Biochemist: The target is a MazF family toxin from Lentilactobacillus parafarraginis.

Target sequence: MTIDPFDVAWMYVGFVQGQGGKKRPILILKSQDNQLFFYAITSKFIQKSATIQKQSAPIMKWREVGGLTKPSVIDVGQIFSVDISATDTIEVTGHLTREDVINLKQTVERFEAFRS

Starting nanobody: QVQLVESGGGLVQTGGSLRLSCAASGRTFSIDAMGWFRQAPGKEREFVSSIYLKSGIKFYANSVKGRFTISRDNAKNTVYLQMNSLKAEDTAVYYCAAQEGDDDDSFNAEDFDYWGQGTQVTVSS

Predicted structure:
Amino acid sequence: MTIDPFDVAWMYVGFVQGQGGKKRPILILKSQDNQLFFYAITSKFIQKSATIQKQSAPIMKWREVGGLTKPSVIDVGQIFSVDISATDTIEVTGHLTREDVINLKQTVERFEAFRS
Amino acid sequence: QVQLVESGGGLVQTGGSLRLSCAASGRTFSIDAMGWFRQAPGKEREFVSSIYLKSGIKFYANSVKGRFTISRDNAKNTVYLQMNSLKAEDTAVYYCAAQEGDDDDSFNAEDFDYWGQGTQVTVSS
Repeated sequence: MTIDPFDVAWMYVGFVQGQGGKKRPILILKSQDNQLFFYAITSKFIQKSATIQKQSAPIMKWREVGGLTKPSVIDVGQIFSVDISATDTIEVTGHLTREDVINLKQTVERFEAFRS
Repeated sequence: QVQLVESGGGLVQTGGSLRLSCAASGRTFSIDAMGWFRQAPGKEREFVSSIYLKSGIKFYANSVKGRFTISRDNAKNTVYLQMNSLKAEDTAVYYCAAQEGDDDDSFNAEDFDYWGQGTQVTVSS
């Protein structure tokens, strides 16, 4: 399986894949020791509290990324992991633009400075 | 509408193991995911692990990967958190939480609809 940092992927989390099953977008960070590490992607930015909005990096060029059909943000508040054995439920659909990688890194730096 | 009851907390030595249980009751058919958060004194409640009940896909915070395992028993509407190789920094109140059918992509505490009362885990040397 070929998965690169800053790939955008969809993870199937519903009961029936492909028949209206639930999929969630994620931003790939790395794979290591049979684990996949990622940030969650969400389109529900407006519905989040101000605290969660501050840990969100907008994907400004979301139309160019691949696999995103609406404005989306990256929630950098938590790095998640999943066993790589679940890779048959993960579909890489795109990759962040250079501009959005820069914005993401700036958001992570600001968020980590705020927490420390 | 949904009640969550944790059990299994306690005192354990560094390097030891502990298994938490969370039984869900009530209108559980709408629950998409269940999981665990923890809160140490003076800190904010932080995500530990979650599982989608139908697919069985499991999520872990980076700080517990490889040490903690979440599992489910759908017949009992119960999830478990097996905690191995416990460290002093794992000391916290552990809360079970449940998220109703929603396409929310995040596991922040505000994204969960139901909460248990919490169970204390204390790791001592």

Structural biologist: All structures and binding effects here are computed predictions, with no experimental measurements behind them.

Biochemist: Numbering sequentially along each chain, round one changes the nanobody's aspartate 102 to leucine and aspartate 103 to serine. What happens?

Structural biologist: In CDR3, Asp102 salt-bridges target Lys44 and hydrogen-bonds through its backbone to Lys22; Asp103 only grazes this basic patch. Predicted affinity is lower, and no reliable pose emerges. Removing negative charge beside lysines may be the cost.

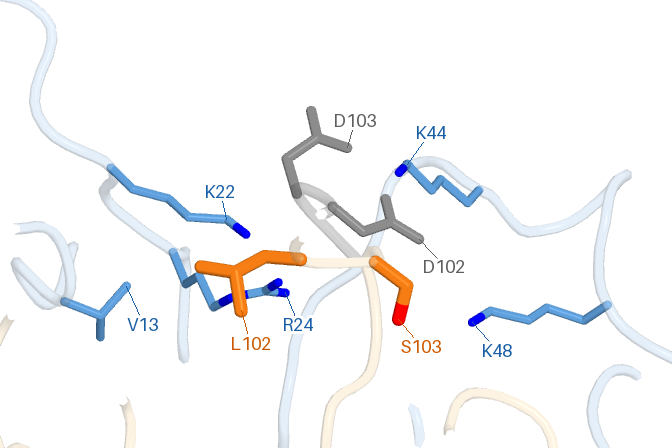
Aspartate 102 to leucine and aspartate 103 to serine, overlaid on the earlier pose near target Lys22 and Lys44, with old side chains gray, new ones orange and target residues blue. These views use one predicted model apiece and draw its polar contacts as dashes; only those that persist from model to model count as bonds in the text.

Biochemist: What about aspartate 32 to glutamine with serine 106 to arginine?

Structural biologist: Asp32 in CDR1 pairs with target Lys22, while Ser106 in CDR3 brushes Arg24 and Lys48. The modelled interface deteriorates sharply. The binder cannot be placed confidently; a lost salt bridge or added charge repulsion could be responsible.

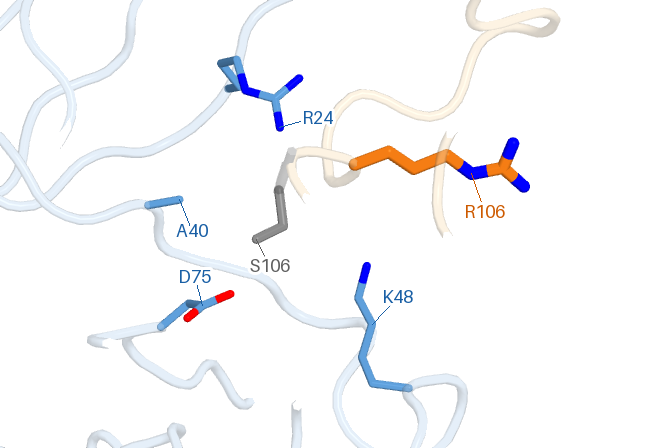
Serine 106 to arginine, with target Arg24, Ala40, Lys48 and Asp75.

Biochemist: And serine 106 to proline with asparagine 108 to phenylalanine?

Structural biologist: Ser106 makes only glancing contact; its CDR3 neighbour Asn108 rests on target Ile52 and hydrogen-bonds to Gln55 and Asp75. The pair is inferior by the score. Phe108 meets target Lys48, Ile52 and Asp75 without those bonds, and Pro106 finds no stable partner. Lost polar bonding or a stiffened loop might explain it.

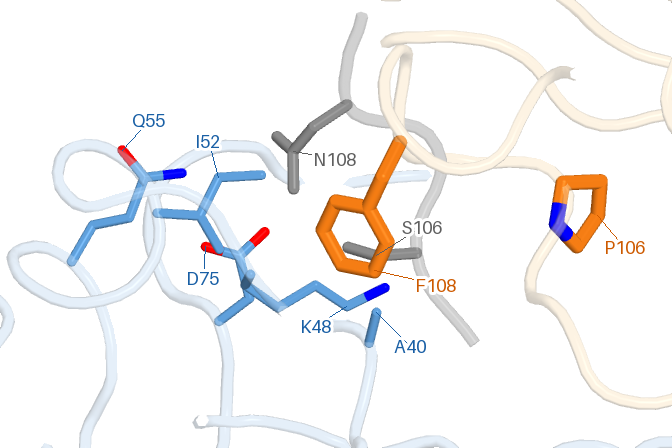
Serine 106 to proline and asparagine 108 to phenylalanine, with target Lys48, Ile52, Gln55 and Asp75.

Biochemist: How about lysine 58 to arginine with asparagine 108 to tryptophan?

Structural biologist: Lys58 in CDR2 skims target Ser81 and Val82, and Asn108 has the contacts just described. The modelled interface improves, making this the incumbent. Arg58 stays peripheral, while Trp108 spreads over target Ala40, Thr42, Lys48 and Ile52 and hydrogen-bonds to Asp75. An indole offers both a broad face and a donor, which plausibly helps, though neither swap is tested alone.

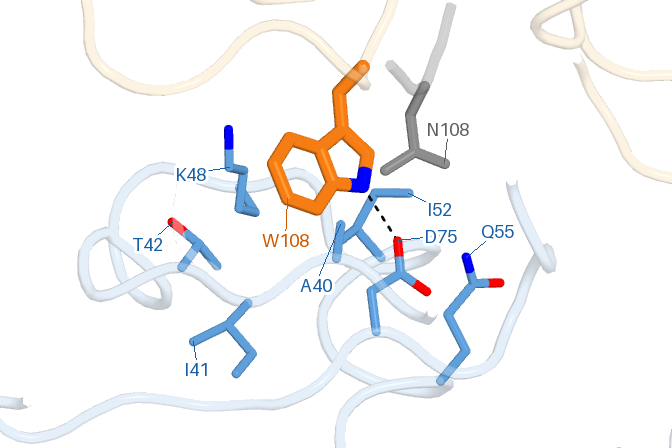
Asparagine 108 to tryptophan, with target Ala40, Thr42, Lys48, Ile52 and Asp75.

Biochemist: From there, what does phenylalanine 59 to arginine do?

Structural biologist: Phe59 in CDR2 lies against target Met11, Val13, Phe38 and Val82. The swap is predicted to impair binding severely, leaving no trustworthy pose. Burying a charge among those hydrophobic strand residues is probably costly.

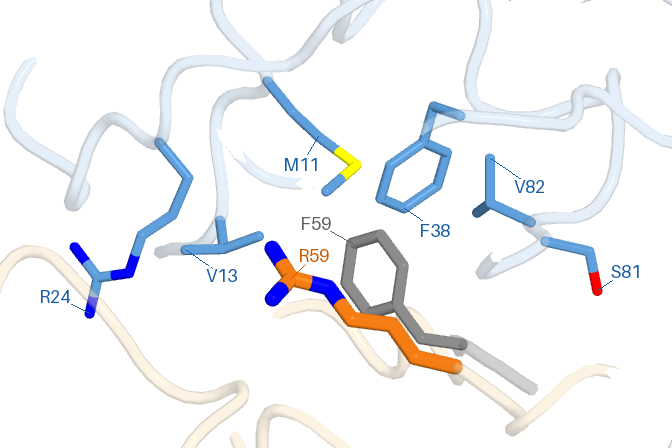
Phenylalanine 59 to arginine, with target Met11, Val13, Phe38 and Val82.

Biochemist: And phenylalanine 59 to leucine?

Structural biologist: Again the ring leaves that hydrophobic patch. Predicted affinity is higher, so Leu59 joins the incumbent. It keeps target Met11, Phe38 and Val82, and binder Phe107 now packs against target Met11 and Arg24. A smaller nonpolar side chain may let its neighbour settle closer.

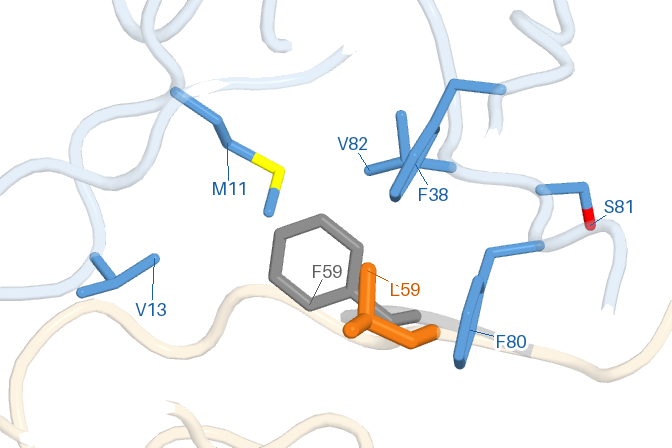
Phenylalanine 59 to leucine, with target Met11, Val13, Phe38 and Val82.

Biochemist: What comes of isoleucine 57 to arginine?

Structural biologist: Ile57 in CDR2 leans on target Thr89. The variant is far inferior by the score and has no dependable pose. A long, charged side chain probably fits poorly at the hydrophobic patch's edge.

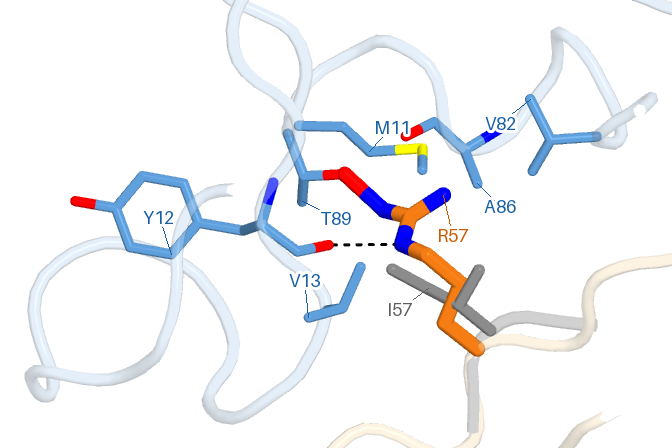
Isoleucine 57 to arginine, with target Met11, Val13, Val82 and Thr89.

Biochemist: Suppose we take isoleucine 57 to histidine and glutamate 110 to phenylalanine?

Structural biologist: Ile57 touches target Thr89; Glu110 in CDR3 lies along target Lys48 and hydrogen-bonds to Ser49. Predicted affinity is much lower, with the pose unresolved. Histidine adds polarity near a greasy surface and phenylalanine cannot make those bonds, so either could contribute.

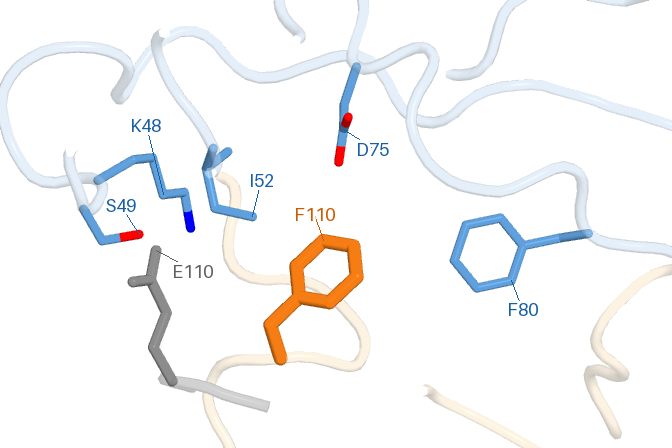
Glutamate 110 to phenylalanine, overlaid on the earlier pose near target Lys48, Ser49 and Ile52.

Biochemist: What about phenylalanine 107 to lysine with tryptophan 108 to tyrosine?

Structural biologist: Phe107 in CDR3 nestles among target Met11, Arg24, Phe38, Ala40 and Phe80, while Trp108 covers Ile52 and its surroundings and bonds to Asp75. The modelled interface deteriorates greatly, with no convincing placement. I suspect the charge in a largely nonpolar pocket, but the smaller ring at 108 may matter too.

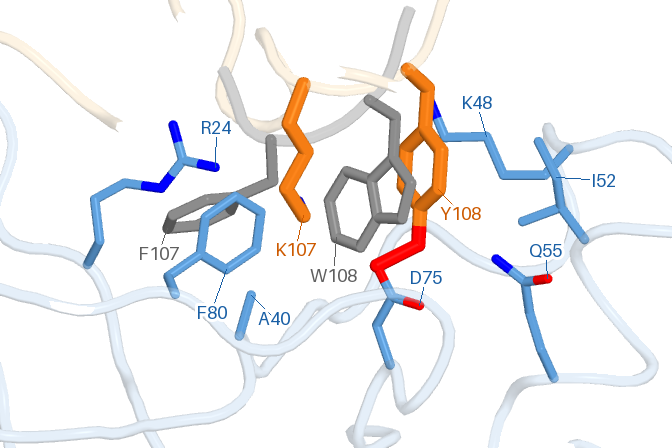
Phenylalanine 107 to lysine and tryptophan 108 to tyrosine, with target Arg24, Ala40, Ile52, Asp75 and Phe80.

Biochemist: And aspartate 105 to phenylalanine?

Structural biologist: Asp105 in CDR3 hydrogen-bonds to target Thr42 and salt-bridges Lys48. This is predicted to impair binding substantially. Phe105 turns to target Val13 and Arg24 instead, and that packing apparently cannot replace the polar anchoring.

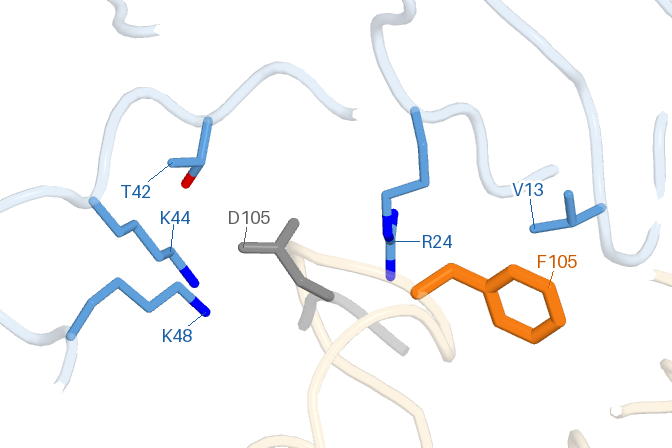
Aspartate 105 to phenylalanine, with target Val13, Arg24, Thr42 and Lys48.

Biochemist: How does tyrosine 52 to isoleucine fare with tryptophan 108 to valine?

Structural biologist: Tyr52 in CDR2 sits on target Val13, and Trp108 spans the site around Ile52 and Asp75. Predicted affinity is lower. The binder's new Ile52 still meets target Val13, but Val108 hardly reaches Asp75. Losing the indole's coverage seems the likelier cause.

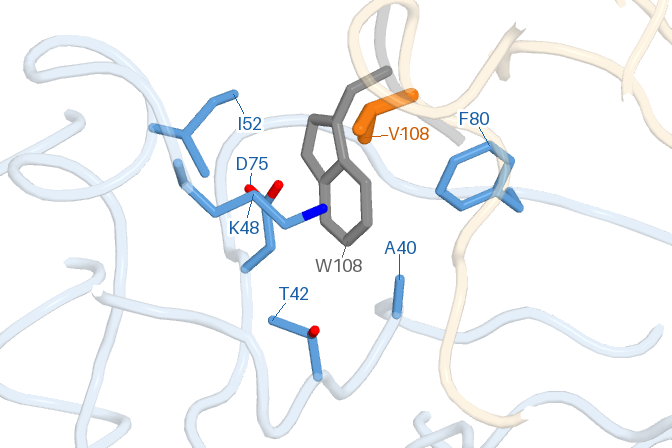
Tryptophan 108 to valine, with target Ala40, Thr42, Lys48, Ile52 and Asp75.

Biochemist: What about arginine 58 to valine with aspartate 104 to asparagine?

Structural biologist: Arg58 only brushes target Ser81 and Val82. Asp104 in CDR3 salt-bridges target Lys44, and its backbone bonds to Arg24. The pair is superior by the score and becomes the incumbent. Val58 remains marginal. Asn104 keeps the backbone bond and adds one to target Lys22, while binder Asp105 takes over Lys44. The polar partners may be better distributed, although the credit cannot be divided.

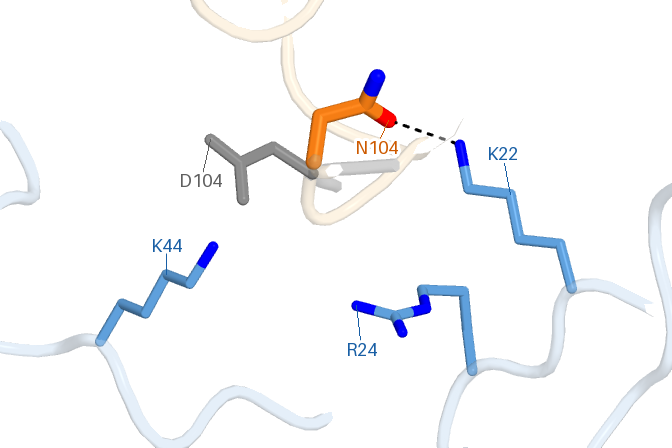
Aspartate 104 to asparagine, with target Lys22, Arg24 and Lys44.

Biochemist: Then aspartate 102 to tyrosine with aspartate 105 to glycine?

Structural biologist: Asp102 now rests against target Lys22, and Asp105 engages Thr42, Lys44 and Lys48. The modelled interface deteriorates markedly. Tyr102 gains packing with target Val13 and Gly14, but Gly105 scarcely touches anything and binder Asn104 loses its hydrogen bonds. Stripping acids from this basic patch probably outweighs the added packing.

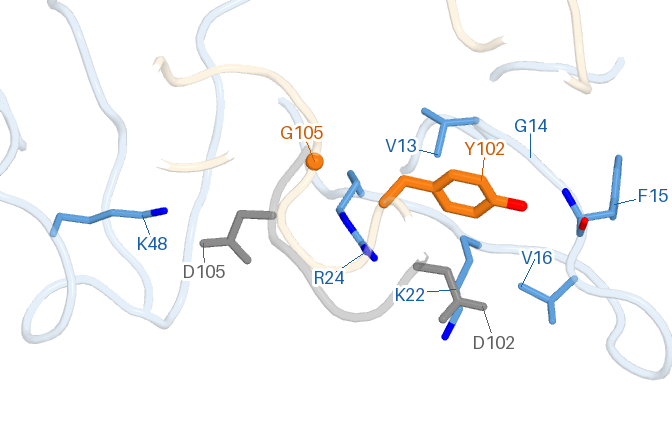
Aspartate 102 to tyrosine and aspartate 105 to glycine, with target Val13, Gly14, Lys22, Arg24 and Lys48.

Biochemist: What does phenylalanine 107 to asparagine do?

Structural biologist: Phe107 fills its pocket, which now includes target Ile26. Predicted affinity is far lower. The binder shifts, and Asn107 merely grazes target Arg24, Thr42 and Lys44. This single swap suggests that the ring holds the pose in place.

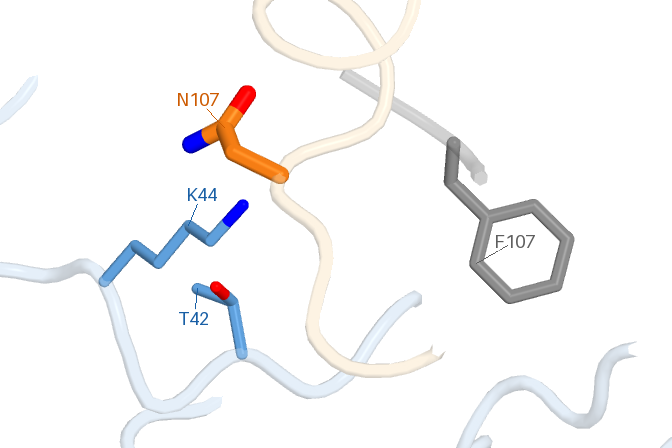
Phenylalanine 107 to asparagine, with the earlier binder overlaid on the new pose near target Thr42 and Lys44.

Biochemist: And glutamate 110 to tyrosine?

Structural biologist: Glu110 now forms a salt bridge with target Lys48. The swap is predicted to impair binding heavily. Tyr110 reaches target Ile52 and Asp75 and hydrogen-bonds to Gln55, but the pose moves and contacts elsewhere break. The charge pairing appears more valuable than the ring's new contacts.

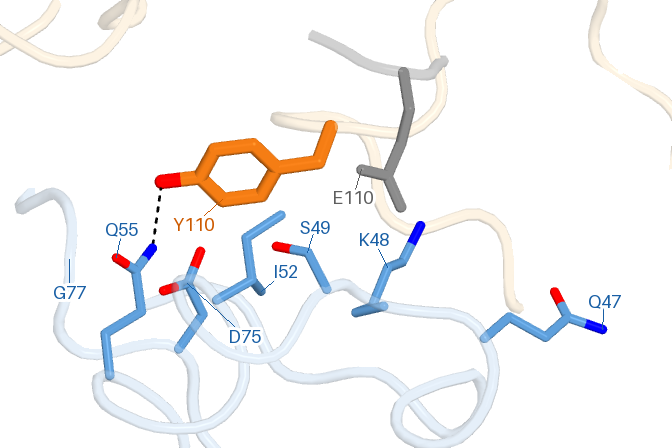
Glutamate 110 to tyrosine, with target Lys48, Ile52, Gln55 and Asp75.

Biochemist: What if lysine 54 to valine accompanies glutamate 110 to tyrosine?

Structural biologist: Lys54 in CDR2 lightly touches target Phe15, and Glu110 pairs with Lys48. This variant is greatly inferior by the score, without a credible pose. Tyr110 is already costly alone, so we learn little about Val54.

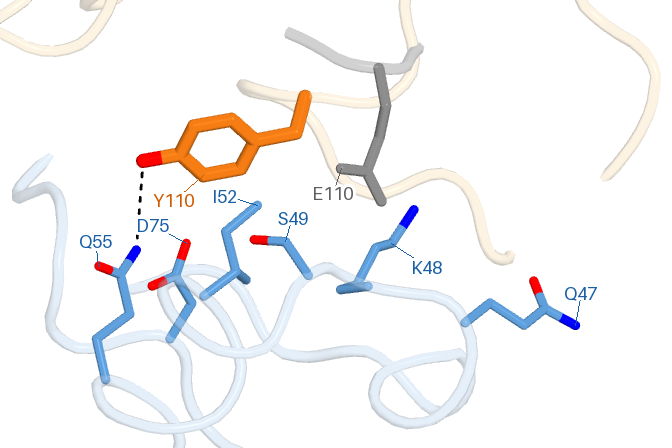
Glutamate 110 to tyrosine, with target Lys48, Ser49, Ile52 and Asp75.

Biochemist: And phenylalanine 107 to methionine with glutamate 110 to threonine?

Structural biologist: Phe107 occupies the pocket by target Phe80, and Glu110 holds Lys48. The modelled interface deteriorates severely, and the pose is uncertain. Flexible methionine may substitute poorly for a flat ring, and threonine has no charge, but their effects are inseparable here.

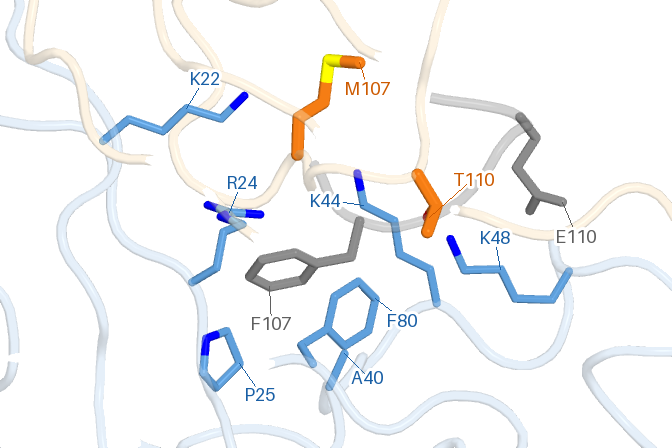
Phenylalanine 107 to methionine and glutamate 110 to threonine, overlaid on the earlier pose near target Arg24, Ala40, Lys48 and Phe80.

Biochemist: Which design comes out best overall?

Structural biologist: The incumbent from round twelve, carrying Val58, Leu59, Asn104 and Trp108. It is far superior to the start by the score, with a confidently predicted interface.

Final nanobody: QVQLVESGGGLVQTGGSLRLSCAASGRTFSIDAMGWFRQAPGKEREFVSSIYLKSGIVLYANSVKGRFTISRDNAKNTVYLQMNSLKAEDTAVYYCAAQEGDDNDSFWAEDFDYWGQGTQVTVSS

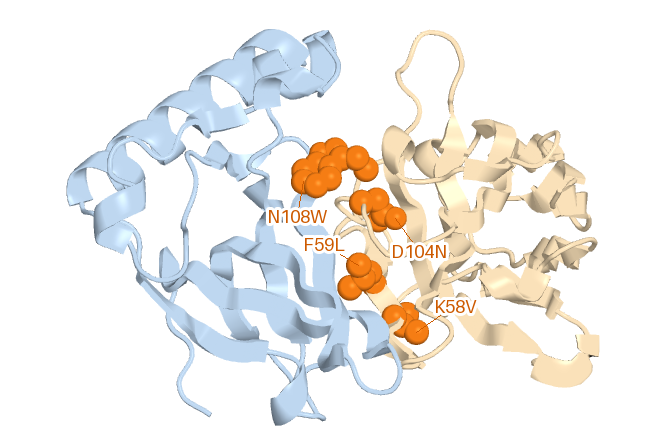
The final complex, with the target pale blue, the binder pale orange and side chains that differ from the start as orange spheres.

Biochemist: So what does this target want from a binder?

Structural biologist: The predictions favor nonpolar side chains on its exposed strands: binder Phe107 in the pocket by target Phe38 and Phe80, Leu59 against Met11 and Val82, and Ile57 by Val13 and Thr89. Binder Trp108 appears to suit the site where packing on target Ile52 combines with a hydrogen bond to Asp75. Framework Tyr60 and Asn62, never swapped, add backbone bonds to target Ser81 and Ile79.

Around the target's basic patch, the predictions favor acids at binder positions 105 and 110, facing Lys44 and Lys48, while neutral Asn104 can serve Lys22 and Arg24. They argue against arginine at 57 or 59, giving up the ring at 107, and trading the acids at 105 or 110 for aromatics, even when those make new contacts.